Interviewer: The target is PqqA binding protein, with this sequence: MIDMSQKPIVNRHVRLQWEPSQSSYVLLYPEGMVKLNVSASEILRECNGEHTVADICHTLQSRYPEAGSLHQDVCDFFSGAGDKGWTDFV

The starting binder is this nanobody: QVQLQESGGGLVQPGGSLRLSCAASGFTLRGYYMSWVRQAPGEGREWVSSIDGILLLKYYADSVKGRFTIARDNVKNTLYLLMDSLKSDDTAVYYCARNKYVVTDTSWGQGTQVTVSS

In silico complex, binder last:
């Protein structure tokens, strides 16, 4: 269960990087690389350890007003991202 | 078991319209990045349109902007591509594709043939 007050951060062993040749963000980790879709990259770009999950939802809803309520989808994302070793919480 | 089944293709005259459907089974469309990709004979696959599963943004290739509309119906668990003002250059097999977060984890349908010919 993800608490909305938690502050996610991209794991120290992983780096989020813009890749111009792919016109997308990638995640770099010691054993490889994955290419992200827009939703995953937009969420991970906010994960600097300074914003709560609630703050991230608010930022994305302001940026993408047509998205509606994002809370469930963003919480589900962080559950999956944690399992994959992409993110932790401060 | 994840499956994507396209339908609605066929033979149509230039200037005509078609609606493609992609019925999803084994998962719900909510939260997935969904795409239409096409492949003309002898060509590589060309991205056509996408709808973001979380942000709900719609994206179109320049070649189809203003003519095609992507939509999804979460009740029917079906993705659509509404194609208007069809041109011979739109002739291709159209594939439905999905991924959750990672592009390389994409699942594909079997495709539906669209032929635009006089």

All structures and effects on binding here come from computational prediction, not laboratory measurement.

The first trial is N99K, numbering sequentially along each chain. Good or bad for binding?

Designer: Bad, by the prediction. Asn99, in the binder's CDR3 loop, hydrogen-bonds to target Asn37. With lysine, the model cannot place the binder reliably. The longer, charged side chain probably cannot reproduce that bond, and the starting design remains our reference.

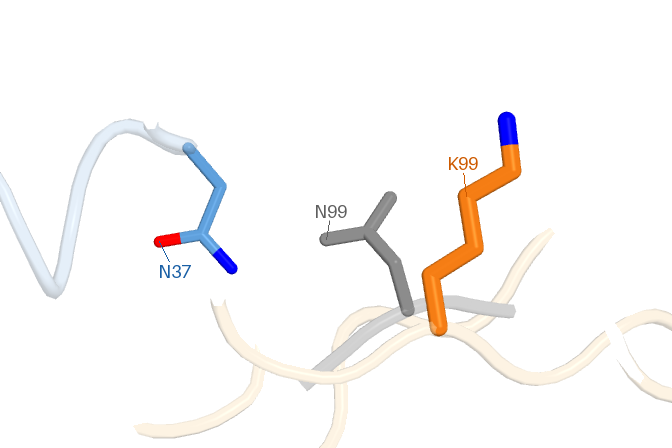
N99K is shown beside target Asn37, with the old side chain gray, the new one orange and the target blue. In every panel, a dashed line is a polar contact in that particular model; the text counts only contacts that most of the models share.

Interviewer: Is the K100T variant worse at binding the target than the reference?

Designer: Yes, it is predicted to be worse. Lys100 in CDR3 bonds to target Asn37 through its backbone, which threonine could also do in principle. The variant has no dependable pose, so the contacts leave this loss unexplained.

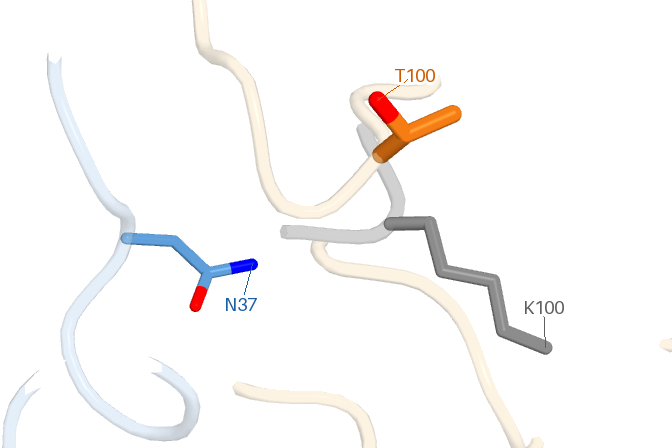
K100T is shown with target Asn37.

Interviewer: Should I prioritize Y101G when choosing which binders to make?

Designer: No, deprioritize it; predicted binding falls sharply. The binder's Tyr101 makes a backbone-to-backbone hydrogen bond with target Asn37 and rests against Ala40, Phe77 and Trp86. Glycine leaves the binding mode uncertain, probably because it takes the ring away from that hydrophobic patch and loosens the loop.

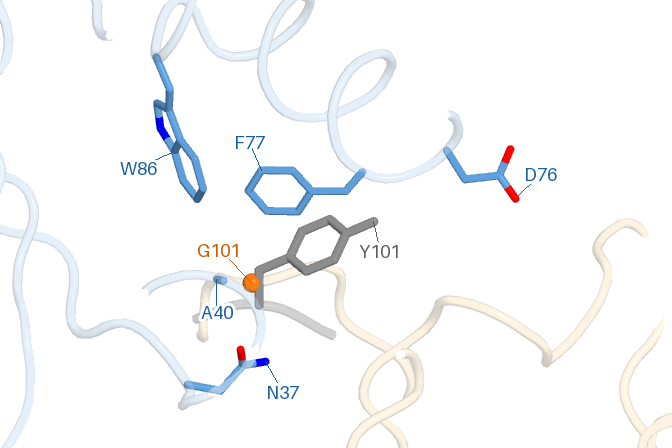
Y101G is shown among target Asn37, Ala40, Phe77 and Trp86.

Interviewer: Is the D52N variant worth pursuing?

Designer: No, it is expected to bind worse. Asp52 in CDR2 sits against Ser39 of a target helix, hydrogen-bonding to both its backbone and its side chain. Asparagine is similar in size, yet gives no trustworthy pose. A carboxylate, with both oxygens able to accept bonds, may suit this serine better than an amide.

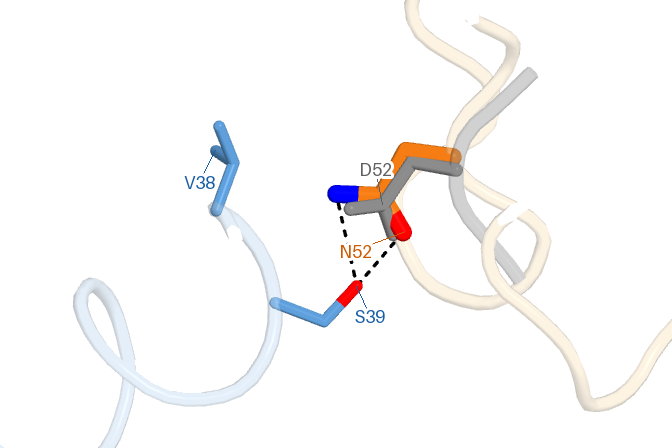
D52N appears beside target Val38 and Ser39.

Interviewer: Does V103P bring about stronger binding than the reference?

Designer: No, modelled binding weakens. Val103 in CDR3 lies against Lys35 of a target strand, and their backbones share a hydrogen bond. Proline lacks an amide hydrogen and restricts the backbone, so it plausibly disrupts this pairing, though the variant's structure is too uncertain to show that.

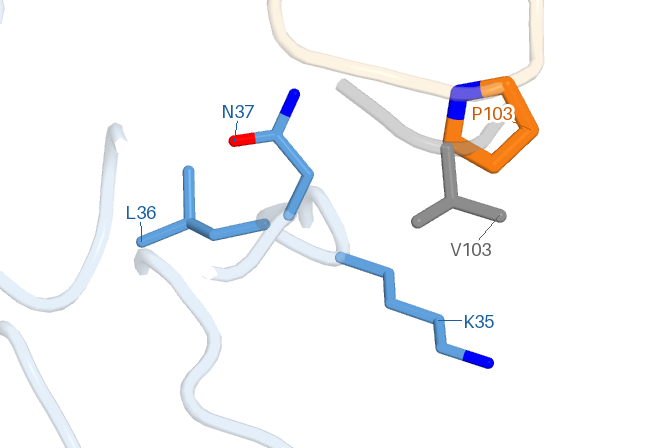
V103P is shown alongside target Lys35, Leu36 and Asn37.

Interviewer: Predict the direction in which Y59I shifts affinity for the target.

Designer: Neither direction; predicted affinity is about the same. Tyr59 in CDR2 only grazes target Val38, and so does isoleucine. Such a marginal contact apparently does not need an aromatic ring. The reference keeps tyrosine.

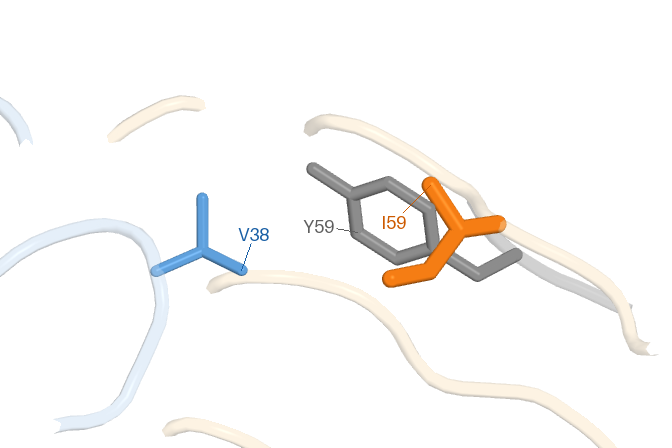
Y59I appears next to target Val38.

Interviewer: Good or bad for binding: L55G?

Designer: Bad, with a large predicted loss. Leu55 in CDR2 nestles against target Glu42 and Tyr64, whereas the glycine variant finds no convincing placement. Leucine likely supplies nonpolar bulk against the tyrosine ring and the glutamate's carbon chain, and glycine has none to offer.

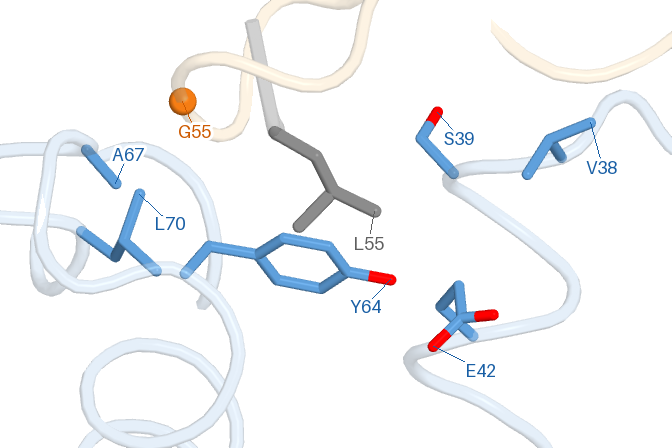
L55G is shown with target Val38, Ser39, Glu42 and Tyr64.

Interviewer: Is the variant with both Y33L and T104E worse at binding than the reference?

Designer: Yes, it is computed to be worse. Tyr33 in CDR1 leans on target Asn37 and Val38, while Thr104 in CDR3 has no consistent partner. The new contacts cannot be read reliably. Losing the ring's broad surface could matter, but this trial alone cannot separate the mutations, and the pair is not kept.

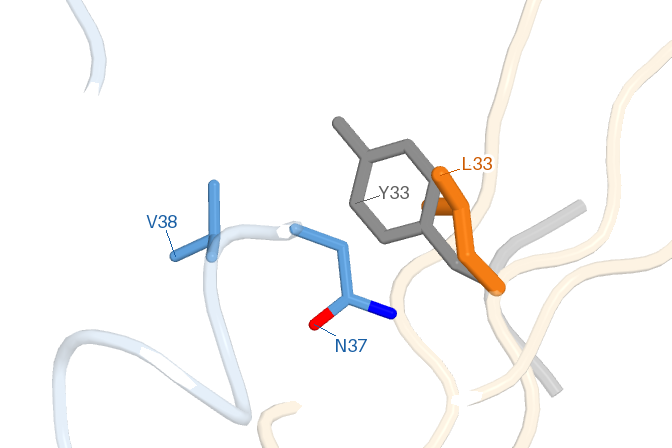
Y33L is shown beside target Asn37 and Val38.

Interviewer: Should I prioritize Y101K?

Designer: No, deprioritize it; expected binding drops steeply. The binder loses the ring that meets target Ala40, Phe77 and Trp86, and no clear pose emerges. Lysine has a long carbon chain, but its flexibility and charged tip probably suit that patch poorly.

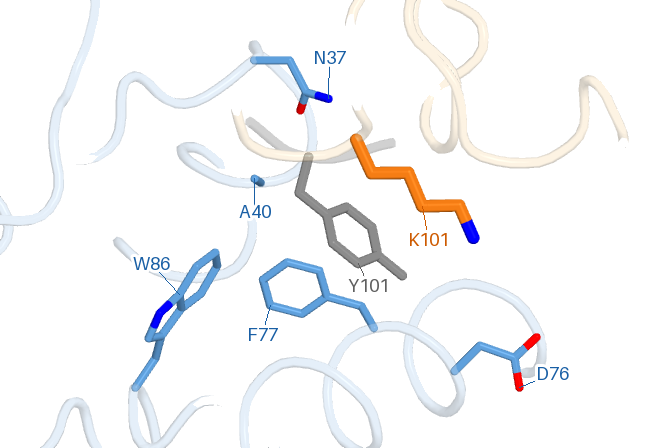
Y101K appears among target Ala40, Asp76, Phe77 and Trp86.

Interviewer: Is Y101T worth pursuing for binding?

Designer: No, it is predicted to bind far worse. The binder's placement again becomes doubtful. Threonine has a hydroxyl, as tyrosine does, but seems too short to cover target Ala40, Phe77 and Trp86 as the ring does.

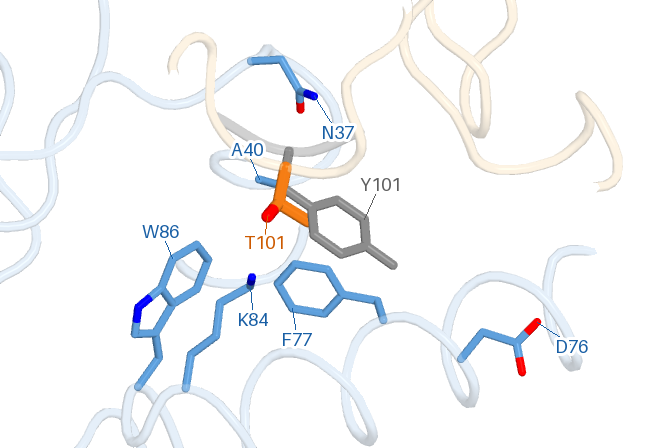
Y101T is shown with target Asn37, Ala40, Phe77 and Trp86.

Interviewer: Does T104E on its own bring about stronger binding than the reference?

Designer: Yes, much stronger binding is predicted. Where the binder's threonine has no lasting contact, Glu104 lies against target Val34 and Lys35 and hydrogen-bonds to the Lys35 backbone. Its longer reach seems to extend CDR3's hold along the strand, and a negative charge near lysine may help.

This variant becomes the reference. Since the same mutation fares badly when paired with Y33L, that earlier loss points to the removal of the binder's Tyr33.

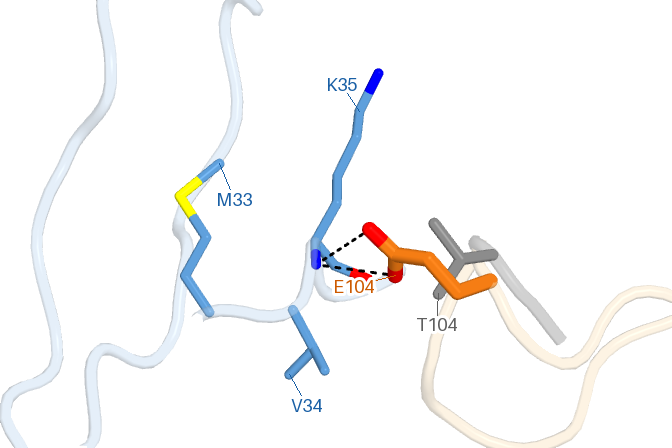
T104E is shown alongside target Met33, Val34 and Lys35.

Interviewer: In which direction does Y101R shift affinity?

Designer: Downward; predicted affinity drops a long way. Even with Glu104 present, the binder has no well-defined pose. Arginine has a flat end group, but its charge probably makes it a poor substitute for tyrosine against target Ala40, Phe77 and Trp86.

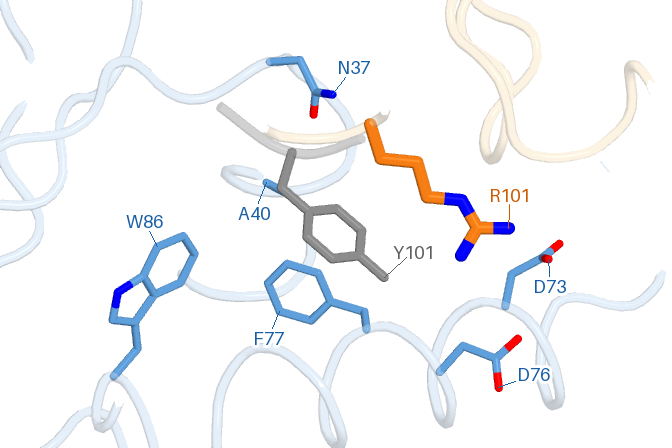
Y101R appears among target Ala40, Asp73, Asp76, Phe77 and Trp86.

Interviewer: Good or bad for binding: G31S together with M34L?

Designer: Good; predicted binding improves, and both CDR1 mutations join the reference. The binder's Gly31 has no stable contact, while Ser31 brushes target Asp73. Binder position 34 makes no regular contact as either methionine or leucine. Serine may offer the aspartate a polar partner, and leucine may adjust the loop's support, but neither can be credited alone.

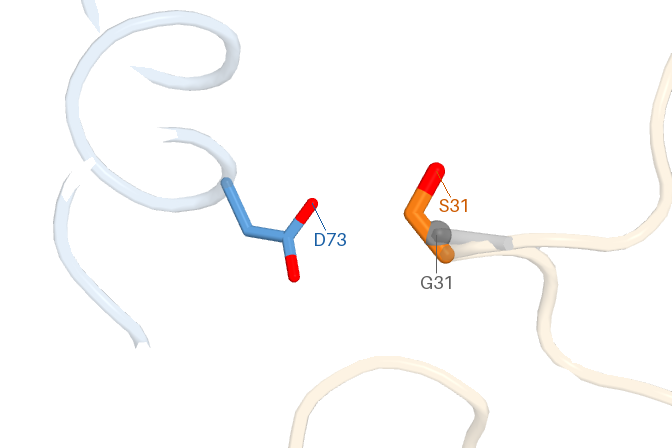
G31S is shown near target Asp73.

Interviewer: Is the I54M variant worse at binding than the reference?

Designer: No, it is modelled as roughly equivalent. Ile54 in CDR2 contacts target Ser39 and Asp73. Methionine keeps both and also reaches target Ile43, but the cost of ordering a more flexible side chain may cancel any benefit. Isoleucine stays.

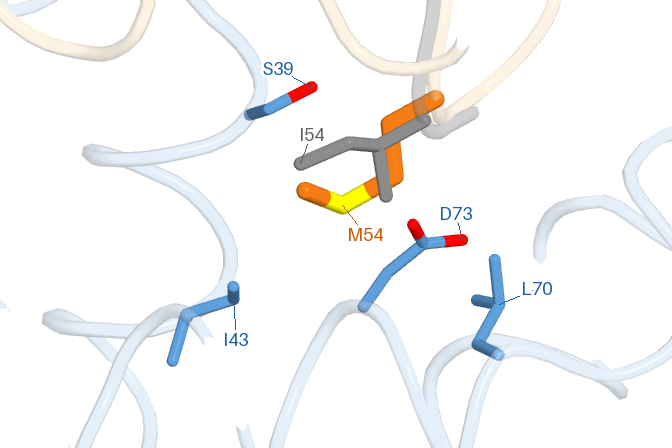
I54M appears with target Ser39, Ile43, Leu70 and Asp73.

Interviewer: Should I prioritize E104Y when choosing what to make?

Designer: No, deprioritize it; computed binding falls greatly. Tyrosine gives up the glutamate's packing against target Val34 and Lys35 and its bond to the Lys35 backbone, and finds no steady partner of its own. The binder's Ser31 gains a hydrogen bond to target Asp73, apparently too little to compensate. Size alone seems insufficient at position 104.

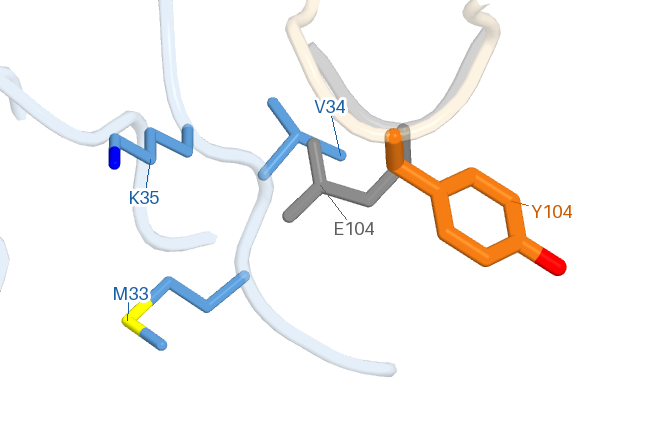
E104Y is shown beside target Met33, Val34 and Lys35.

Interviewer: Is the L57A variant worth pursuing?

Designer: Yes, it is predicted to bind better, and it becomes the reference. Ala57 in CDR2 still meets target Tyr64, as leucine does, and elsewhere the binder's Ser31 gains a hydrogen bond to target Asp73. The smaller side chain may let the binder settle more comfortably. That bond also appears with E104Y, however, so it does not guarantee a gain.

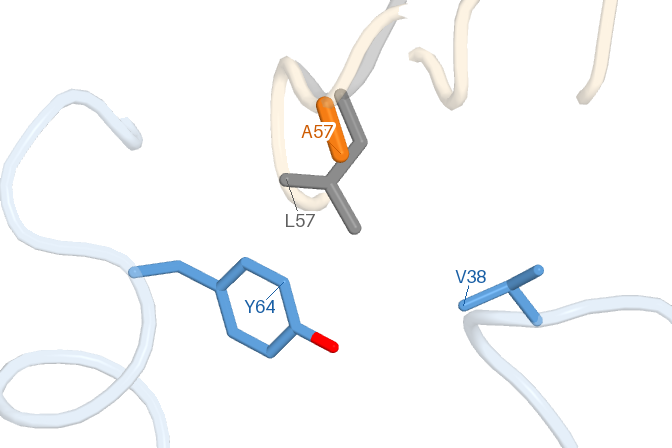
L57A appears with target Val38 and Tyr64.

Interviewer: Does V102W bring about stronger binding than the reference?

Designer: No, predicted binding weakens severely. Val102 in CDR3 fits against target Val34 and Trp86. Tryptophan keeps Trp86 and trades Val34 for target Leu36, Phe77 and Lys84. Meanwhile, the binder's Tyr101 loses its contact with Trp86 and gains a bond to the backbone of target Asp73. The bulky ring seems to displace its neighbor, so touching more of the target need not help.

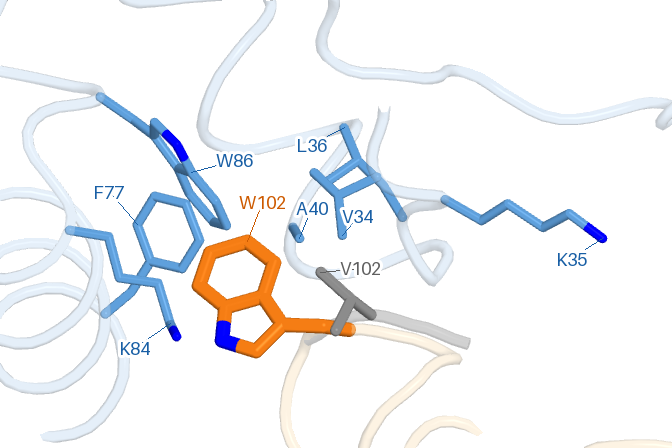
V102W is shown among target Val34, Leu36, Phe77, Lys84 and Trp86.

Interviewer: Predict the direction in which Y101S shifts affinity.

Designer: Downward; affinity is expected to drop sharply. The binder's Ser101 retains the backbone bond with target Asn37 and still touches Trp86, but no longer reaches Ala40 or Phe77. This suggests that backbone pairing is not enough without a ring to cover the hydrophobic patch.

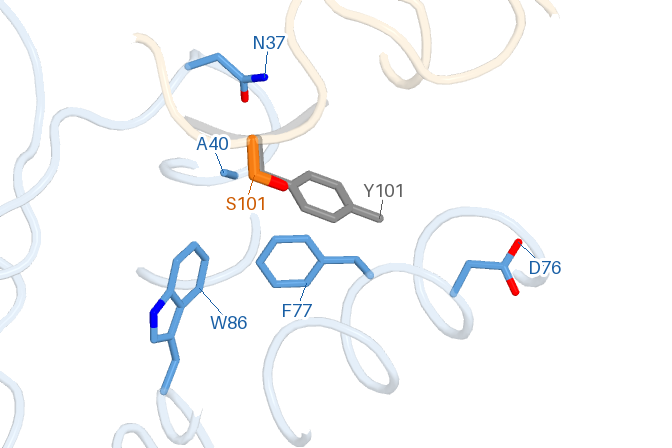
Y101S appears with target Asn37, Ala40, Phe77 and Trp86.

Interviewer: Good or bad for binding: K100Y?

Designer: Bad, and by a wide margin in the prediction. The binder's Tyr100 keeps the backbone bond that lysine makes to target Asn37, so the contacts do not account for the drop. Both threonine and tyrosine remove a positive charge, which might matter near the target's acidic residues, but that is conjecture.

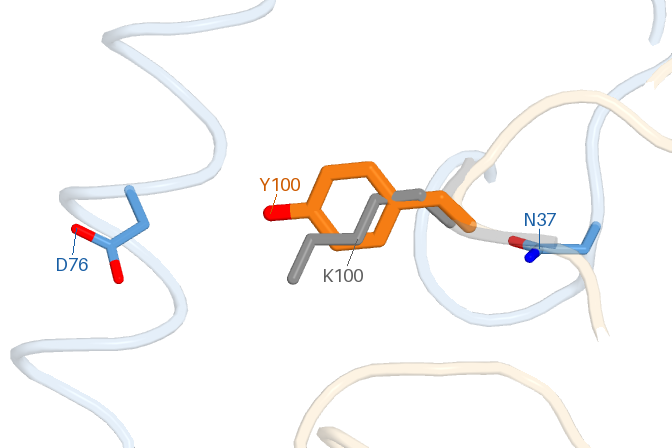
K100Y is shown with target Asn37 and Asp76.

Interviewer: Which design comes out best overall?

Designer: The one carrying G31S, M34L, L57A and T104E. It is predicted to bind far better than the start, and its interface is modelled with confidence.

Its sequence is: QVQLQESGGGLVQPGGSLRLSCAASGFTLRSYYLSWVRQAPGEGREWVSSIDGILLAKYYADSVKGRFTIARDNVKNTLYLLMDSLKSDDTAVYYCARNKYVVEDTSWGQGTQVTVSS

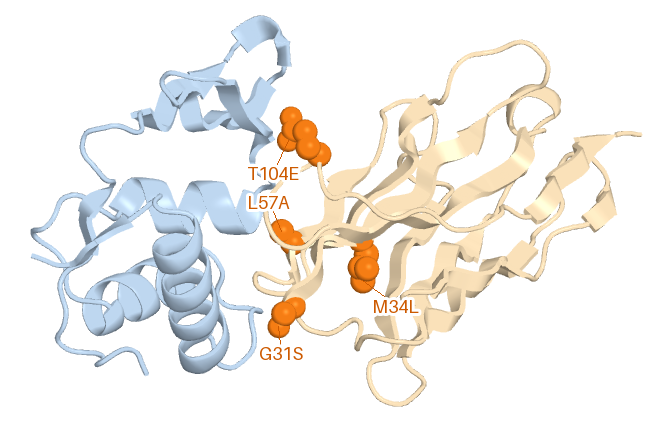
The whole final complex shows the target in pale blue and the binder in pale orange, with side chains that differ from the start as orange spheres.

Interviewer: What does this target want from a binder?

Designer: The predictions favor a CDR3 that follows the target from Val34 to Asn37, making backbone bonds through binder positions 100, 101 and 103. Within that loop, they favor Tyr101's ring against target Ala40, Phe77 and Trp86, compact valines at 102 and 103, and Glu104 reaching the backbone of target Lys35. Asn99 supplies a short polar partner for target Asn37, and lysine is preferred at 100 for less clear reasons.

In CDR2, they favor Asp52's carboxylate at target Ser39, Leu55's bulk against target Glu42 and Tyr64, and a small alanine at 57. Binder positions 54 and 59 each tolerate the hydrophobic replacement tried. In CDR1, they favor Tyr33's ring on target Asn37 and Val38, and Ser31 facing target Asp73, though that serine's benefit is seen only together with M34L.

The changes to avoid, by these predictions, are small or positively charged residues at binder position 101, tryptophan at 102, proline at 103, tyrosine at 104 and glycine at 55, along with the replacements tried for Tyr33, Asp52, Asn99 and Lys100.